# Side-chain edits in a minibinder against a Lentzea sigma factor

A histidine set among leucines and a valine marks this binding site on RNA polymerase sigma-70 factor (ECF subfamily) from Lentzea. The binder designed against it was a helical minibinder of 72 residues. All structures and binding effects described here were inferred by computation, not observed in experiments.

Target sequence: MGGERPERTLKGRPLSTPEPDQGFAEFFRTCLPVVTRTLTALNGDTRVVEDIAQDALLIAQHRWDDIHAYDKPEAWVLKVAIRLMRRWQQRHQHETPLVAVPAADVLEQVHEAEALHSALRRLSPRHREVVALHHLLGYPVSEIASVLVVGESTVRTHLTRGRAELRRILGGSDED

Starting binder sequence: MSREARERVAALRARKRELHGQLKEQVRKVRRGEGDDDDIDEIFRLLMMIINTQRAIDDTKKEAAEAERAAQ

The two are predicted to dock like this:
């Protein structure tokens, strides 16, 4: 009857959160706004975005010993966050995704921004993601490829096709 | 707000109006079916410049308000 105690007791507890160190607390503060802004540009529902961003950072907390040494830990968190968002969208696919331009309050009185926002909503999901990451958030092609787990040539194709589709939509050939 | 801050805000507001005018022209070009995909790039660039100009306006006002409180 039980001669082993300390390791069994420690291993028996549910792993809800590891103890954060000062490195993770600082990373959390700097990363959360970046991830939230990125997800908001890809999906406009602020409540869902905030929950997903926090979940991605909880996963990063559990993996902090590994990922803090990565070249770009924020990119790793973004990759996780986007995967979680895609899973959420699959479960709610009858809902229309919203695309939010950063600083939407600043652009509220700019009618041209609303036309562009409407056109972005009509893009295919992958074209919209790549266009938003590149044009709204300033990510270079190489970082988009890493975050979306695709080749750089695929990102360039999505940008070319996405921009052409935006141009066609803004040109009004399909407008009511 | 100090004279310098008022003048900077006025200059930034003039810049914002110029950028908005350029954005209108770029959108009209695309709506007419003119140009190419680089025009989409320019629309996004102008939008981002408008956002950054407004942030500079807000920052200038914030700094001026803090400076006034510190002088009291």
């Amino acid at each position: 009857m039980g001669g082993e105690r300390p390791e069994r007791t420690l291993k028996g507890r549910p792993l809800s959160t590891p103890e954060p160190d000062q490195g993770f607390a600082e990373f959390f503060r700097t990363c959360l706004p970046v991830v939230t802004r990125t997800l908001t540009a890809l999906n406009g529902d602020t409540r869902v975005v905030e929950d997903i961003a926090q979940d991605a950072l909880l996963i990063a907390q559990h993996r902090w010993d590994d990922i803090h040494a990565y070249d770009k830990p924020e990119a790793w968190v973004l990759k996780v966050a986007i995967r979680l968002m895609r899973r959420w969208q699959q479960r709610h696919q009858h809902e229309t995704p919203l695309v939010a331009v950063p600083a939407a309050d600043v652009l509220e009185q700019v009618h041209e921004a609303e036309a562009l926002h409407s056109a972005l909503r009509r893009l295919s999901p992958r074209h919209r993601e790549v266009v938003a990451l590149h044009h709204l958030l300033g990510y270079p092609v190489s970082e988009i490829a890493s975050v979306l787990v695709v080749g750089e040539s695929t990102v360039r194709t999505h940008l070319t096709r996405g921009r052409a589709e935006l141009r066609r939509i803004l040109g009004g050939s399909d407008e009511d | 707000m100090s004279r310098e801050a008022r003048e900077r805000v006025a200059a930034l507001r003039a810049r914002k109006r110029e950028l908005h005018g350029q954005l209108k022209e770029q959108v009209r070009k695309v709506r007419r079916g003119e140009g190419d995909d680089d025009d989409i790039d320019e629309i996004f660039r102008l939008l981002m410049m408008i956002i950054n100009t407004q942030r500079a306006i807000d920052d200038t006002k914030k700094e001026a308000a803090e400076a006034e409180r510190a002088a009291q």

Each variant was made from the best design so far, called the baseline, and compared with it. Edits always refer to the binder.

1. Against the starting baseline, H20Y+I43M was predicted to make a poorer binder. His20, on the binder's first helix, had rested against target Val110 and hydrogen-bonded to Glu112, while Ile43, on its second helix, only grazed target Leu116 and Leu170. The variant could not be placed reliably on the target, so its contacts offered no explanation.

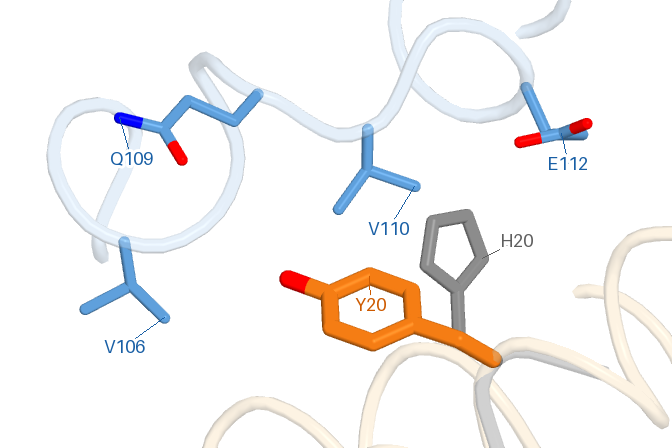
H20Y, laid onto the earlier design's pose, with the old side chain in gray, the new one in orange and target Val106, Gln109, Val110 and Glu112 in blue. Here and below, any dashes link polar atoms that lie close in one sampled model; some don't hold up in repeat predictions, and the text doesn't count them.

2. D37Q+I51A rendered the binder less potent in predicted binding. Binder Asp37 had lain at the fringe of target Arg163 and Arg167, and Ile51 had leaned on target Ala103 and Leu107. Alanine may have been too short to keep that nonpolar contact, but there was no dependable pose in which to check.

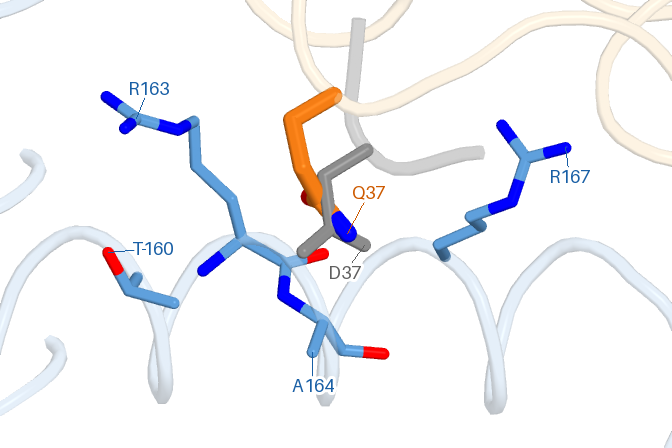
D37Q beside target Thr160, Arg163, Ala164 and Arg167.

3. Versus the baseline, K24A+M48R+R55W was modelled to bind far better. Binder Arg55 had held its positive charge close to target Arg37, whereas Trp55 lay against both that arginine and target Leu137. Replacing repulsion with a broad aromatic surface plausibly helped, although no edit was tested alone. Arg48 settled against target Leu136, which Met48 had only brushed, and Ala24 touched target Gln109 as well as Glu112. The pose shifted, bringing binder Leu23 and Val27 onto target Leu116 and costing His20 its hydrogen bond. All three edits were carried forward.

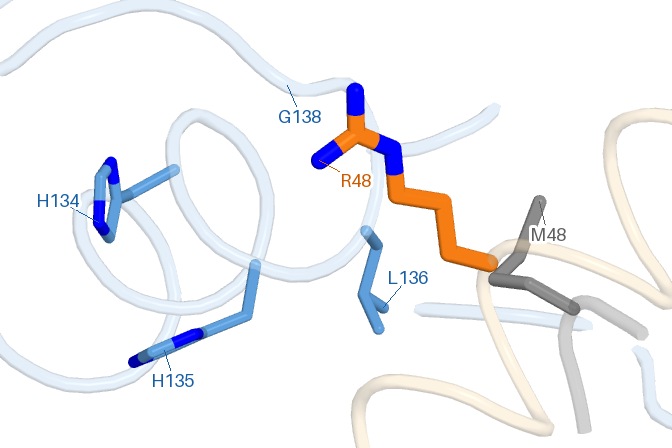
M48R beside target His134, His135, Leu136 and Gly138.

4. L23V+V30A was predicted to leave a poorer binder than the new baseline. Leu23 had met target Leu116 and Val30 had met target Leu170, but their shorter replacements scarcely reached these leucines. Binder Asp37 also lost a salt bridge to target Arg167. The first helix probably needed enough nonpolar bulk to span the gap.

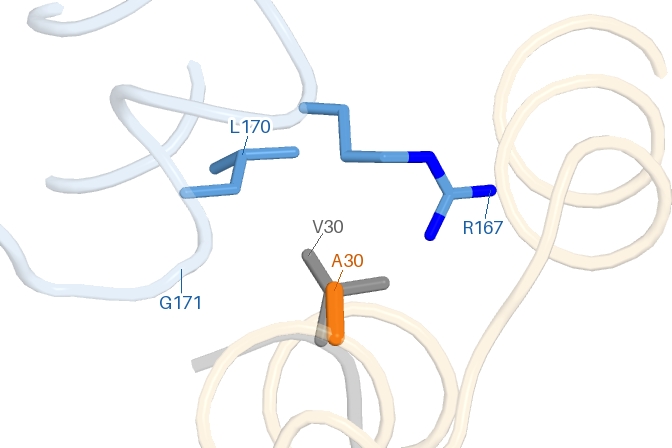
V30A near target Arg167, Leu170 and Gly171.

5. D41W+R48Y made the binder far less potent in computed binding. Asp41 had formed a salt bridge with target Arg163, which Trp41 gave up for contact with target His135. Tyr48 kept the contact with target Leu136 and added Leu137. The extra aromatic packing apparently could not make up for removing two charged side chains.

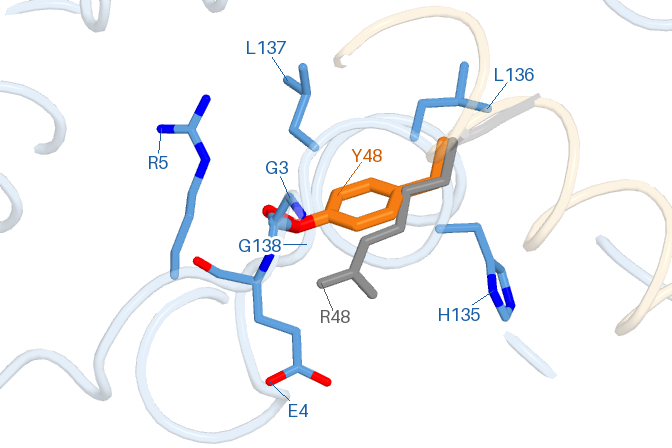
R48Y with target His135, Leu136, Leu137 and Gly138, along with Gly3, Glu4 and Arg5.

6. Compared with the baseline, F44M+W55F was expected to bind worse. Phe44 had sat among target Val131, His135 and Leu166; Met44 kept only the histidine and picked up Leu136. Phe55 still met target Arg37 but no longer Leu137. Either loss of hydrophobic contact could have mattered, and new hydrogen bonds from binder Lys16 and His20 to the target backbone did not compensate.

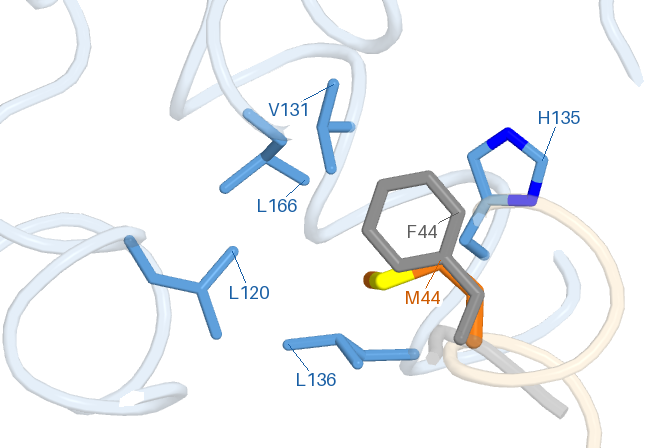
F44M among target Leu120, Val131, His135, Leu136 and Leu166.

7. D37Q+R48D was predicted to yield a far poorer binder. Gln37 hydrogen-bonded to target Arg163 but lacked the aspartate's salt bridge to Arg167. Asp48 left target Leu136 to pair with target Arg37, and binder Trp55 lost its hold on target Leu137. The new salt bridge may have come at the expense of more useful packing on the two leucines.

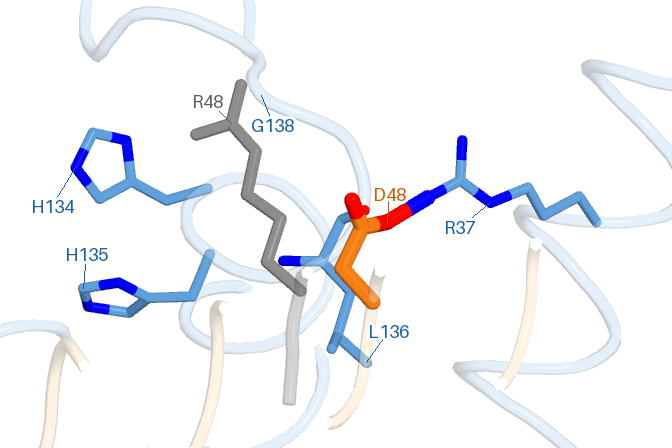
R48D with target Arg37, His134, His135 and Leu136.

8. D37L+I50M rendered the binder more potent in modelled binding. Leu37 gave up the salt bridge and lay along target Arg163 and Arg167, a reasonable fit because arginine has a nonpolar stem beneath its charged tip. Met50 reached target Pro102, where Ile50 had had no consistent partner. Binder His20 also gained contacts with target Ala104 and Gln109, and Ile40 with target Leu166. The credit could not be divided between the edits, and both entered the baseline.

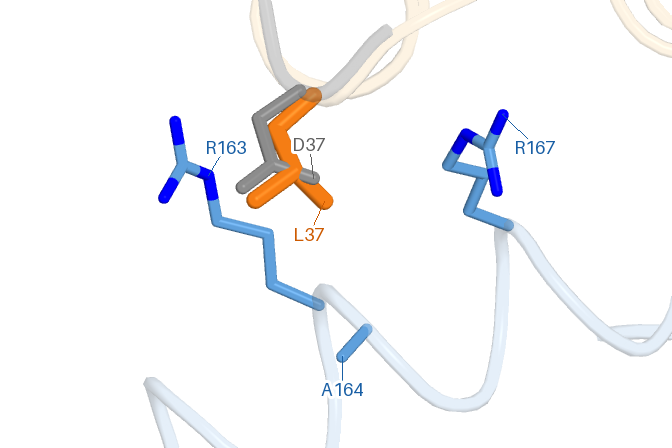
D37L beside target Arg163, Ala164 and Arg167.

9. Versus this updated baseline, V30Y+R31I was computed to bind far worse. Tyr30 touched target Leu170 just as valine had, but Ile31 only skimmed target Ala115 and Leu170, on which Arg31 had rested. The binder moved, and its His20 and Ala24 lost their contacts. A bulky ring beside a shorter, branched residue may have unseated the first helix.

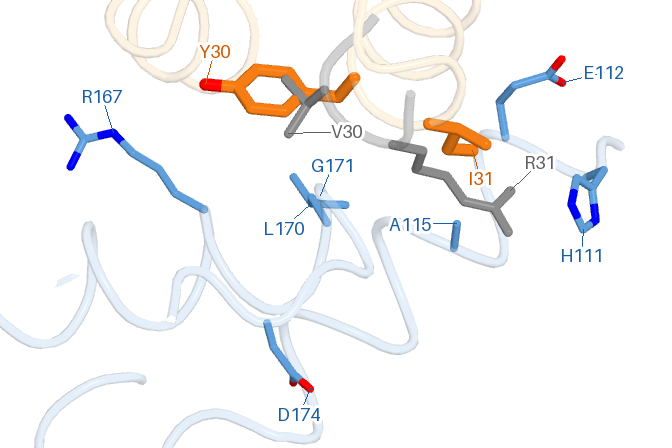
V30Y+R31I near target Glu112, Ala115, Arg167 and Leu170.

10. K16R+R48D was predicted to leave a much poorer binder. Lys16 had made only glancing contact with target Pro102, while Arg48 had lain against target Leu136. No trustworthy pose emerged, so the cause remained uncertain, although aspartate at position 48 had now appeared in two large setbacks.

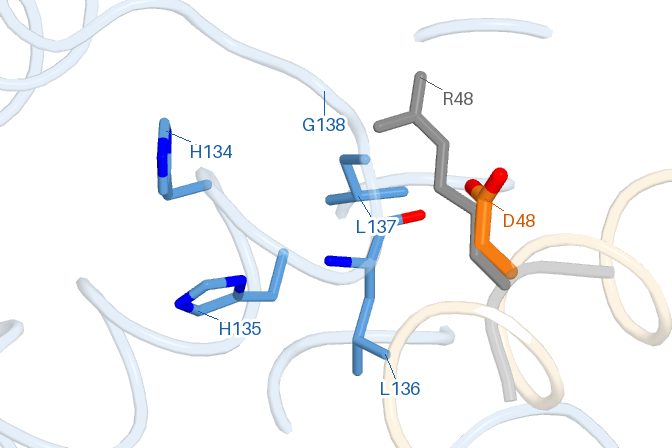
R48D near target His134, His135, Leu136 and Leu137.

11. H20M+I51V left predicted binding about as potent as before. Met20 met target Ala113 in place of Ala104 and Gln109. Ile51 had contacted target Ala100 and Leu136, whereas Val51 just grazed the leucine. Meanwhile, binder Arg48 exchanged its packing against target Leu136 for a hydrogen bond to the His135 backbone. Gains and losses seemed to balance, and the baseline was kept.

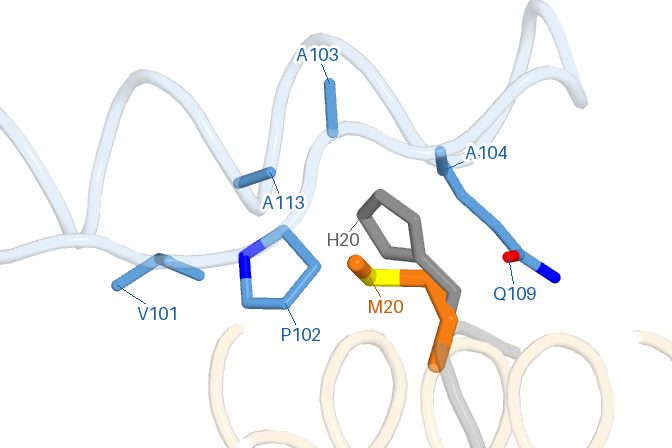
H20M with target Pro102, Ala104, Gln109 and Ala113.

12. H20Q+F44L was modelled to bind about as well as the baseline. Gln20 traded the histidine's contacts for target Glu108, hydrogen-bonding to its backbone. Leu44 retained target Val131, His135 and Leu166, as the earlier methionine had not. This suggested that filling the hydrophobic patch mattered more than having an aromatic ring. Neither edit was carried forward.

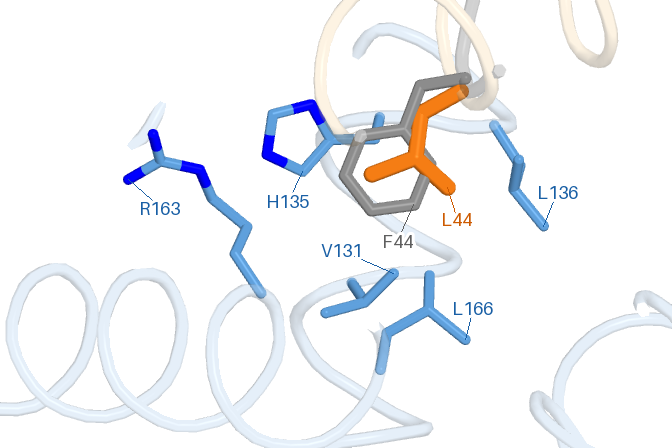
F44L among target Val131, His135, Leu136, Arg163 and Leu166.

13. Against the baseline, R48L+W55Y was predicted to give a far poorer binder. Leu48 preserved the contact with target Leu136, but Tyr55, like phenylalanine before it, touched target Arg37 without reaching Leu137. The pose changed, separating binder Met50 from target Pro102 and Ala24 from target Glu112. The smaller ring, the lost charge or both could have been responsible.

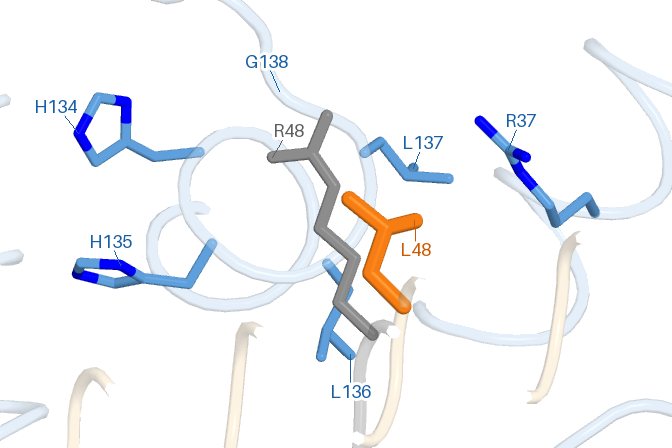
R48L with target Arg37, His135, Leu136 and Leu137.

14. L23F+I40M+W55Q rendered the binder far less potent in expected binding. Phe23 added target Leu107 and Ala113 to the existing Leu116 contact, and Met40 added target Leu170 to Leu166 and Arg167. Gln55 hydrogen-bonded to target Arg37 but missed Leu137. As the binder shifted, its Val27 came away from target Leu116. Extra contacts at individual positions evidently did not ensure a better overall fit.

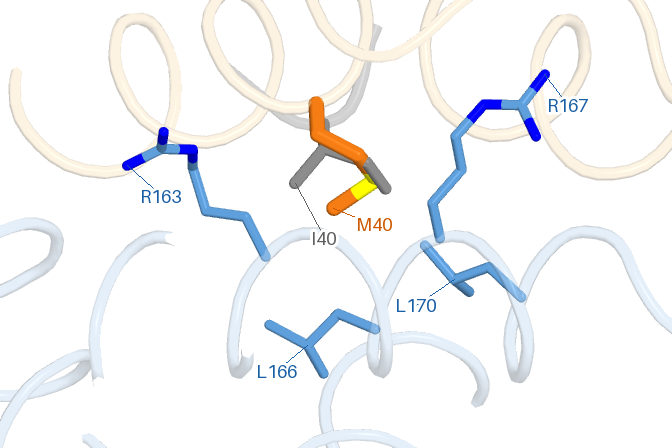
I40M beside target Arg163, Leu166, Arg167 and Leu170.

15. Versus the baseline, V27Y+R28N+D36E was predicted to bind far worse. Tyr27 stayed on target Glu112 but swapped Leu116 for Ala115. Asn28 lost the arginine's salt bridge to target Glu112 and found no lasting partner. In the binder's loop, Glu36 remained as marginal to target Arg167 as aspartate had been. The pose moved and binder Leu23 also left target Leu116, so disturbed packing and the missing charge pair were both plausible causes.

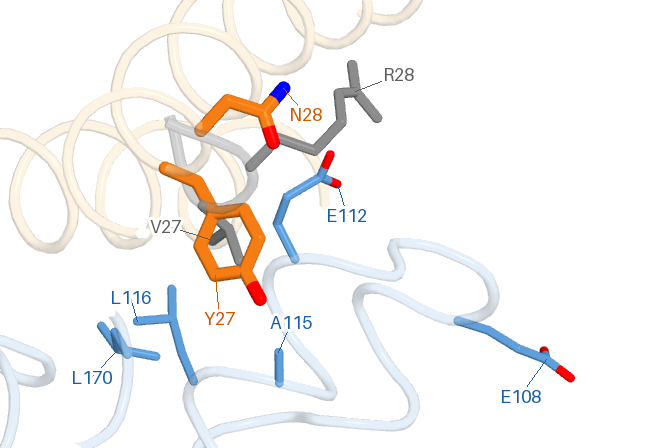
V27Y+R28N near target Glu108, Glu112, Ala115, Leu116 and Leu170.

The best design overall was variant 8, which carried K24A+D37L+M48R+I50M+R55W and was predicted to bind far better than the start, with a confidently modelled interface.

Final binder sequence: MSREARERVAALRARKRELHGQLAEQVRKVRRGEGDLDDIDEIFRLLRMMINTQWAIDDTKKEAAEAERAAQ

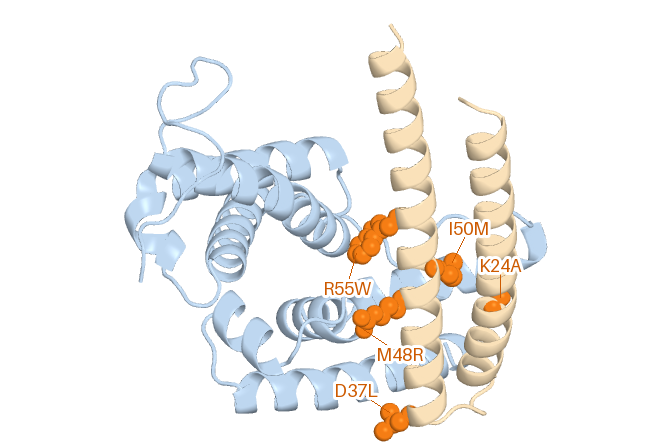
The whole final complex, with the target in pale blue, the binder in pale orange and the side chains that differ from the start as orange spheres.

The predictions favored a hydrophobic center shared between the binder's helices. On the first, Leu23 and Val27 covered target Leu116, while Val30 and Arg31 met target Leu170. On the second, Ile40, Phe44, Leu47 and Ile51 covered the surface around target Val131, His135, Leu136 and Leu166, with Leu37 along the target's arginines and Met50 reaching its Pro102. In the pairs tested, leucine was tolerated at binder position 44, valine at 51, and methionine or glutamine at 20.

Around that center, the favored design paired binder Arg28 with target Glu112, Asp41 with target Arg163, and Asp59 with target Arg37. Tryptophan was the only residue tried at binder position 55 that spanned target Arg37 and Leu137. Every variant that replaced binder Arg48 fared far worse, although its contacts did not fully explain why. Because edits always came in groups, these preferences remain inferences. On that evidence, the predictions argued against a positive charge at position 55, against giving up Trp55 or Arg48, and against either trimming or greatly enlarging the first helix's aliphatic contacts.